User: What chemical problem does this site pose for a binder?

Model: The target, a 5-formyltetrahydrofolate cyclo-ligase from a Gammaproteobacteria bacterium, mixes arginine-rich helices with loops bearing glycines, phenylalanines and more charges. A binder must cover greasy patches without stranding charged groups. All structures and binding outcomes here are computed, not measured.

User: Here are the sequences, with the nanobody numbered sequentially.

Target: MKNSNDQSILRRKLRATRRALSNNERKDKSLAIFKLLSTFPPFKKAINIAAYWPTAEEVTTESLFQHSQRLGKKIYLPVIKSSNIQTGIMCFHHYEPNVTTLEPNRFGIYEPFESHTAEQICCSFDLIIVPVVGFNRNCDRIGMGGGFYDRYLSHVERQRSHFVGLAFACQQQHFEPKPHDVKLDAIITESGIIQRK

Starting nanobody: QVQLQESGGGLVQAGGSLRLSCAVSGSISDEYVMGWYRQAPGKQREFVASIREDGETFYRDSVKGRFTISRDNAKNTVYLQMNSLKPEDTAVYYCNADEFDDDSGYGFSEYWGQGTQVTVSS

In silico complex, binder last:
Amino acid sequence: MKNSNDQSILRRKLRATRRALSNNERKDKSLAIFKLLSTFPPFKKAINIAAYWPTAEEVTTESLFQHSQRLGKKIYLPVIKSSNIQTGIMCFHHYEPNVTTLEPNRFGIYEPFESHTAEQICCSFDLIIVPVVGFNRNCDRIGMGGGFYDRYLSHVERQRSHFVGLAFACQQQHFEPKPHDVKLDAIITESGIIQRK
Amino acid sequence: QVQLQESGGGLVQAGGSLRLSCAVSGSISDEYVMGWYRQAPGKQREFVASIREDGETFYRDSVKGRFTISRDNAKNTVYLQMNSLKPEDTAVYYCNADEFDDDSGYGFSEYWGQGTQVTVSS
Repeated sequence: MKNSNDQSILRRKLRATRRALSNNERKDKSLAIFKLLSTFPPFKKAINIAAYWPTAEEVTTESLFQHSQRLGKKIYLPVIKSSNIQTGIMCFHHYEPNVTTLEPNRFGIYEPFESHTAEQICCSFDLIIVPVVGFNRNCDRIGMGGGFYDRYLSHVERQRSHFVGLAFACQQQHFEPKPHDVKLDAIITESGIIQRK
Repeated sequence: QVQLQESGGGLVQAGGSLRLSCAVSGSISDEYVMGWYRQAPGKQREFVASIREDGETFYRDSVKGRFTISRDNAKNTVYLQMNSLKPEDTAVYYCNADEFDDDSGYGFSEYWGQGTQVTVSS
């Protein structure tokens, strides 16, 4: 019997499973995922897209960025801020290929380099593409453990935005979501699209 | 609660090496990120290196290949091995820990040490 205190163990297992994919498997599966995403109506309609910069283990996003750029879609990447009052506030900055400089933060997330006075863009997005460590059939997700996306997404109006996770099929697992977890609208894997009912 | 104590800073010539230590006291959860930040005079504090509980490491690009972060679980200590030091590495180095709250899934506690000075002379 698995209890709620074991989600950290499950997260570590899922990360190991994802890490075990070869570079070729990851590349091929990521391309298949992008092809499915490219036919998905919420993506086809989207102009302003919040996305992520992949770690070495995650579904790659290069095709997404190139395709979006060619179609005039704007891509935004997360920046995680801390303050004395609230830690882990997530906002998004516009990403322009070959212009925007990225640096990793302590969580391994590459962010637009924050040395400028430019205001962060915390606008409405047509589509929010979320990195996933694990997911289930009900479009619940397991993330990195800090709750950054769950806190951010809890304030987004769902009638204006679609929440989509990209994951490899091997990341599917049975689990109960935690009380504050935000359910996604869809999960896209190399095996197909799982939509929230 | 978690307390962090840095040691190992000092003055070193360019090209030299130092090893920073961060001793962790108190009880830390099963999920955490620990690491190092640095702050040079007149500059913002910047990320240097981190290590997760499962051993995964991350580095600022400018230190990758020269710095190595590691953890000794028996001593409850995180290390930063700094090789090929340059004058631009001169800064106060701060140990940091983020402890994730498994029960809520949303929160974490952030802990900082008092800092240790590293000075790299030319």

How do the binder changes R52Y and Y106L fare?

Model: In CDR2, Arg52 hydrogen-bonds to the target's Met144 backbone, close to its Arg15. In CDR3, Tyr106 lies against target Asp150, His180 and Asp181, with hydrogen bonds to Arg151 and His180. The variant ranks far lower than the incumbent, the best design so far, and has no reliable pose. Either change could be responsible.

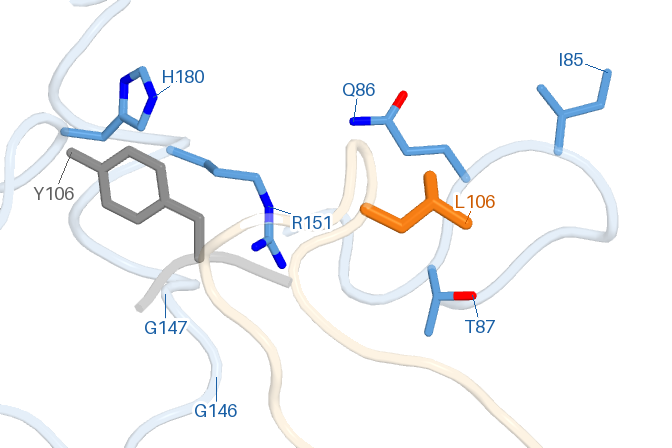
Y106L, overlaid on the earlier pose, near target Arg151 and His180, with old side chains gray, new ones orange and target residues blue. Only one of the repeated predictions is pictured each time, with dashes for its possible hydrogen bonds; only those that persist from model to model count as bonds in the text.

User: What about Y106H alone?

Model: This replaces the same tyrosine beside target Asp150, His180 and Asp181. It is predicted to be tolerated, without displacing the incumbent. Histidine still meets Asp150 and His180, and its backbone still bonds to Arg151, suggesting that the tyrosine hydroxyl is dispensable.

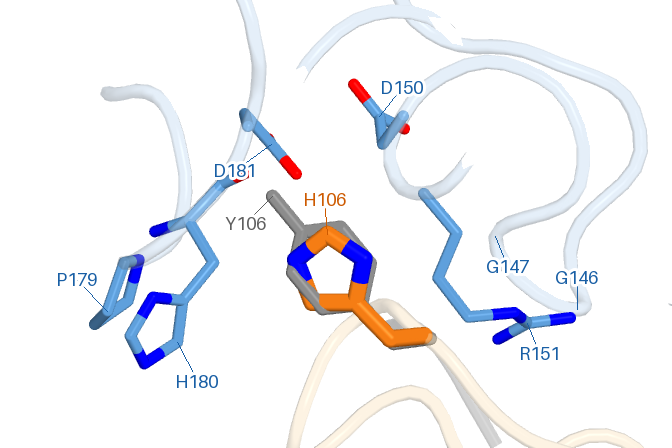
Y106H beside target Asp150, Arg151 and His180.

User: And E31D, F100L, Y106K and E110D together?

Model: Besides Tyr106, these replace Glu31 in CDR1, paired with target Arg11; Phe100, resting on target Phe107, Gly145 and Gly146; and Glu110, paired with target Arg106. Predicted affinity decreases sharply, and no dependable pose emerges. Shorter acids may struggle to reach their arginines, but no change is isolated.

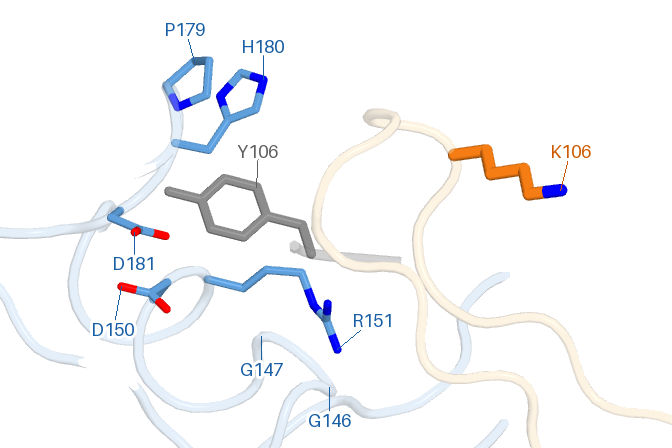
Y106K, overlaid on the earlier pose, near target Asp150, His180 and Asp181.

User: What happens with E56R and Y106S?

Model: Binder Glu56 forms a salt bridge with target Arg15, though it also lies near target Glu57, while Tyr106 lies against target His180. The pair is predicted to be very damaging, leaving the pose uncertain. Placing arginine beside Arg15 plausibly turns attraction into repulsion, although the serine may contribute.

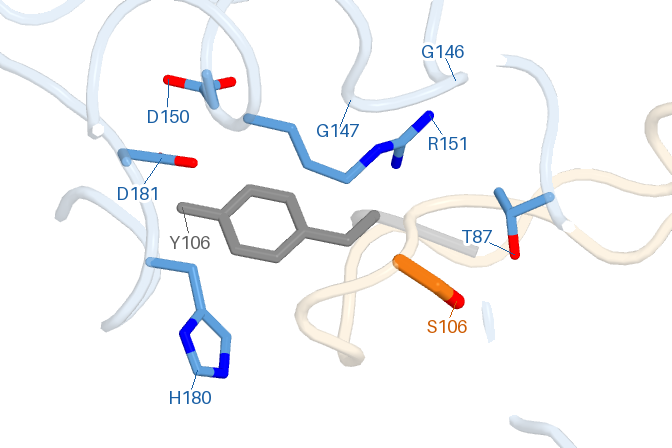
Y106S near target Asp150, Arg151 and His180.

User: How about V33L with F100L?

Model: Binder Val33 and Phe100 both touch target Phe107, and Phe100 also covers Gly145 and Gly146. The variant ranks about level, so the incumbent stays. Leu33 reaches target Arg106 as well as Phe107, while Leu100 only grazes the target. Either the gain offsets the loss or neither matters much.

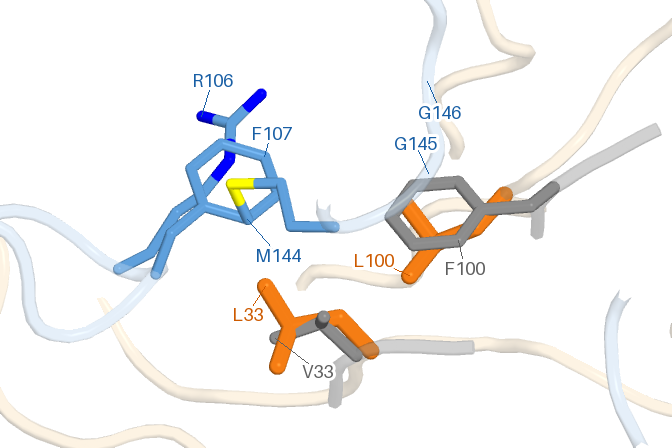
F100L and V33L around target Arg106, Phe107 and Gly146.

User: What do G105L and F108Y do?

Model: In CDR3, Gly105 has no lasting contact, and Phe108 sits against target Thr87, Gly88 and Phe148. Predicted affinity increases, and this becomes the incumbent. Leu105 now rests on target His180, and Tyr108 hydrogen-bonds to target Arg106. Either the added nonpolar surface or the new bond could explain the gain.

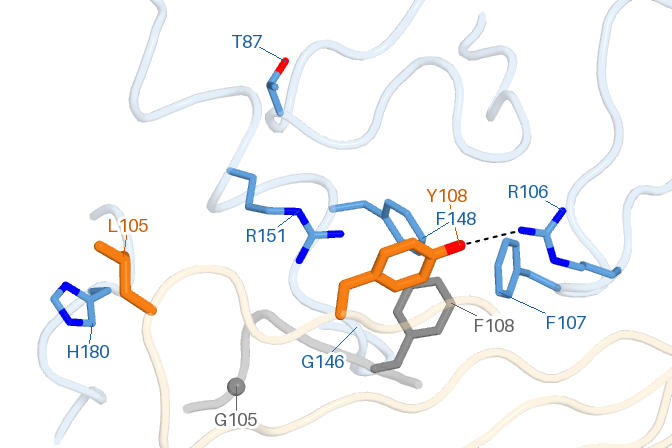
F108Y and G105L with target Arg106, Phe148 and His180.

User: What about F58L and E110H?

Model: Binder Phe58 lies over target Phe107 and Gly108, and Glu110 now hydrogen-bonds to target Ser82. The variant ranks far lower and cannot be placed with confidence. Losing a flat ring, an acid near a basic surface, or both may be the cause.

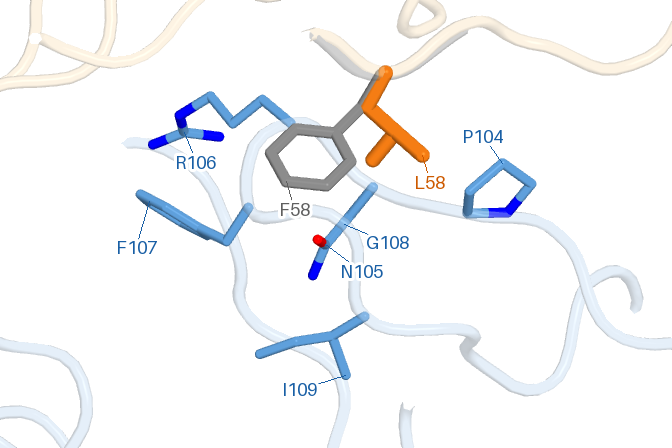
F58L, overlaid on the earlier pose, near target Phe107 and Gly108.

User: And V33L, N96Y, D102G and Y106T?

Model: Binder Val33 contacts target Arg106 and Phe107, and Asn96 skims Arg106. Asp102 pairs with target Arg11 and touches Lys178, while Tyr106 leans on target Arg151. Predicted affinity is essentially unchanged, and none is carried forward. Leu33 keeps its partners and Tyr96 settles against Arg106, but Gly102 and Thr106 make little contact. New packing may compensate for the lost salt bridge.

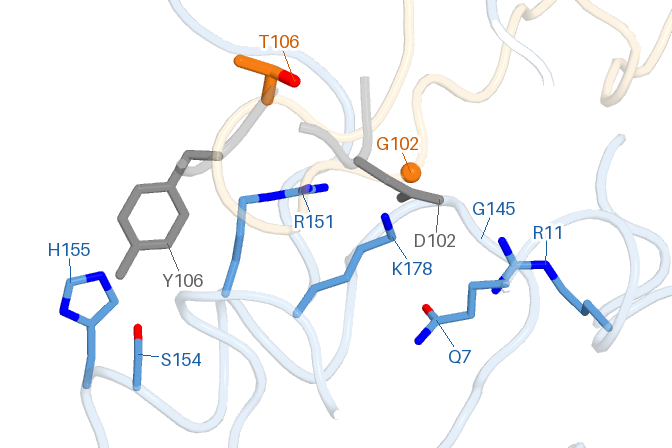
D102G and Y106T near target Arg11, Arg151 and Lys178.

User: What does F100N do alone?

Model: In the incumbent, Phe100 nestles against target Phe107, Gly146 and Phe148. The change is expected to reduce affinity and yields no trustworthy pose. Since leucine is accommodated here in an earlier variant, the patch probably needs a nonpolar side chain more than a ring.

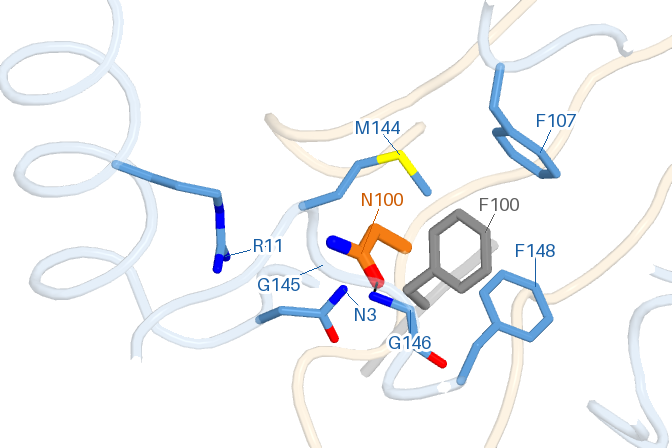
F100N near target Phe107, Gly146 and Phe148.

User: And D98L?

Model: Binder Asp98, in CDR3, lies against target Arg106 and forms a salt bridge with it. The change is predicted to be advantageous and joins the incumbent. Leu98 still contacts Arg106, which gains a hydrogen bond from binder Asn96 and loses the one from Tyr108. Burying an acid costs hydration, so leucine may suit this spot better while neighbors satisfy the arginine.

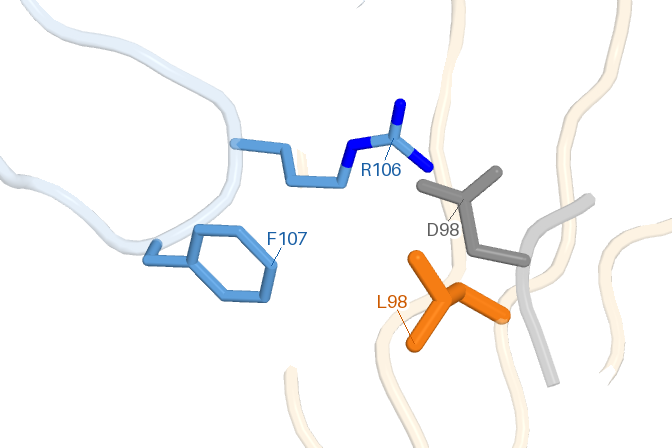
D98L beside target Arg106 and Phe107.

User: How does F58Y fare?

Model: Binder Phe58 covers target Phe107 and Gly108. Tyrosine is predicted to be tolerated, but the incumbent stands. Its ring covers the same residues, and the hydroxyl apparently finds no partner.

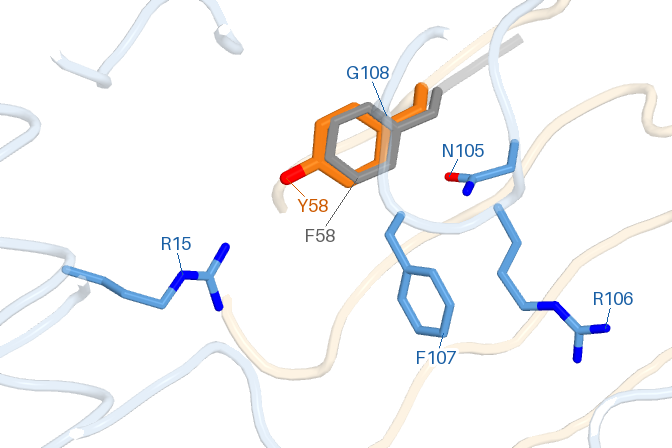
F58Y beside target Phe107 and Gly108.

User: What about Y108H with E110H?

Model: Binder Tyr108 now bonds to the backbone of target Thr87 and Gly88 and contacts Gly146 and Phe148. Glu110 bonds to target Thr87 and pairs with Arg106. The variant ranks lower. His108 only brushes the target, while His110 touches Ile85 and hydrogen-bonds to Arg106. Looser packing and the missing salt bridge are both plausible causes.

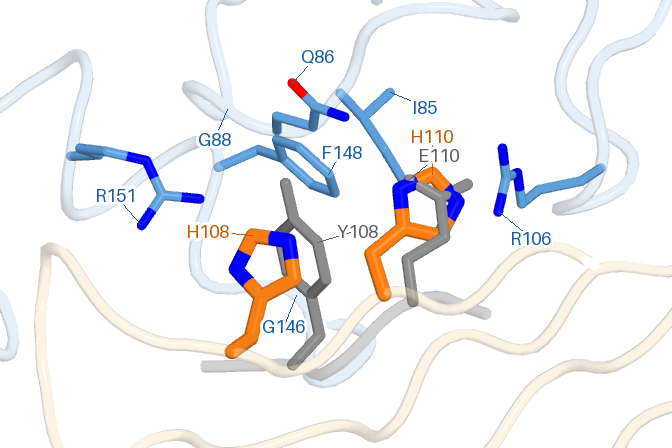
Y108H and E110H near target Ile85, Arg106 and Phe148.

User: And Y59W, F100L, Y106G and Y108L?

Model: Binder Tyr59 grazes target Pro104, and Phe100 covers target Phe107, Gly145 and Gly146. Tyr106 contacts target Arg151, and Tyr108 spans target Thr87, Gly88, Gly146 and Phe148. The set is expected to enhance affinity and becomes the incumbent.

Trp59 remains peripheral, Leu100 holds Phe107 and Gly146, and Gly106 keeps the backbone bond to Arg151. Leu108 touches Gly146 and Phe148 and bonds backbone to backbone with target Gln86. Binder Leu98 and Glu110 also reach target Ile85. Smaller side chains may let CDR3 sit closer, though no single change can take the credit.

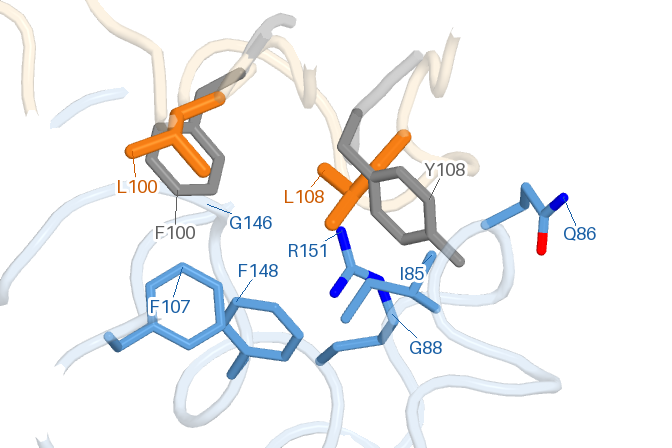
Y108L and F100L near target Gln86, Phe107 and Phe148, with the old binder overlaid on the new pose.

User: What does L108Y do in this setting?

Model: It restores tyrosine where Leu108 meets target Gln86, Gly146 and Phe148. Predicted affinity decreases steeply. Tyr108 contacts Thr87 and Phe148 and bonds to the Gly88 backbone, but the Gln86 bond disappears. Binder Leu98 also loses Ile85, Leu100 loses Gly146, and Arg52 loses Met144. The ring, acceptable in the earlier loop, seems to disturb this one.

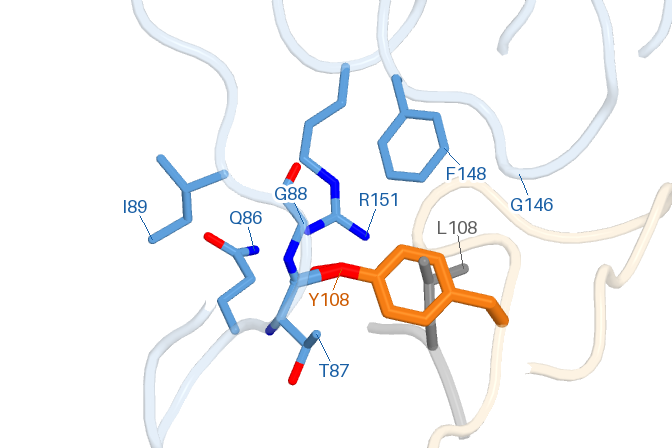
L108Y near target Gln86, Thr87, Gly88 and Phe148.

User: What about R52W, N96Q, S104H and E110Q?

Model: Binder Arg52 bonds to the target's Met144 backbone, Asn96 bonds to target Arg106, and Ser104 skims target His180. Glu110 engages target Ile85, Gln86 and Arg106. The combination is predicted to be severely damaging, with no credible pose. Several polar contacts are at stake, so the cause is unresolved.

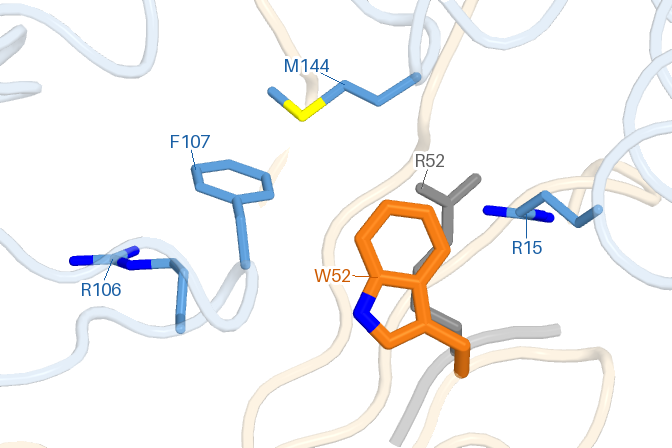
R52W near target Arg15 and Met144.

User: Which design is best overall?

Model: The best carries Y59W, D98L, F100L, G105L, Y106G and F108L. It ranks far higher than the start, with moderate confidence in its predicted interface.

Its sequence is: QVQLQESGGGLVQAGGSLRLSCAVSGSISDEYVMGWYRQAPGKQREFVASIREDGETFWRDSVKGRFTISRDNAKNTVYLQMNSLKPEDTAVYYCNALELDDDSLGGLSEYWGQGTQVTVSS

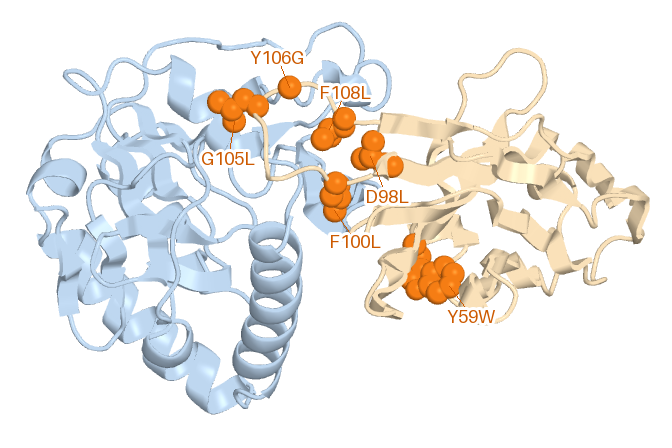
The final complex, with the target pale blue, the binder pale orange and side chains that differ from the start as orange spheres.

User: What does this target want from a binder?

Model: The predictions favor nonpolar cover around target Arg106, Phe107, Gly146 and Phe148, shared among binder Val33, Phe47, Leu98, Leu100 and Leu108, with an aromatic ring at 58. Leucine outranks aspartate at 98 and, in the final loop, tyrosine at 108. Leu105 extends the cover to target His180, while binder position 106 can contribute through its backbone alone.

Polar partners complete the modelled interface. Binder Tyr37, Asn96 and Glu110 engage target Arg106; Glu31 meets target Arg11; Asp54 and Glu56 meet target Arg15; and Asp102 and Asp103 meet target Lys178.

The predictions most clearly disfavor polar asparagine at 100 and bulky tyrosine at 108 in the final loop. Every variant replacing binder Arg52, Glu56 or Glu110 also ranks lower, so these seem worth keeping, although none is changed alone.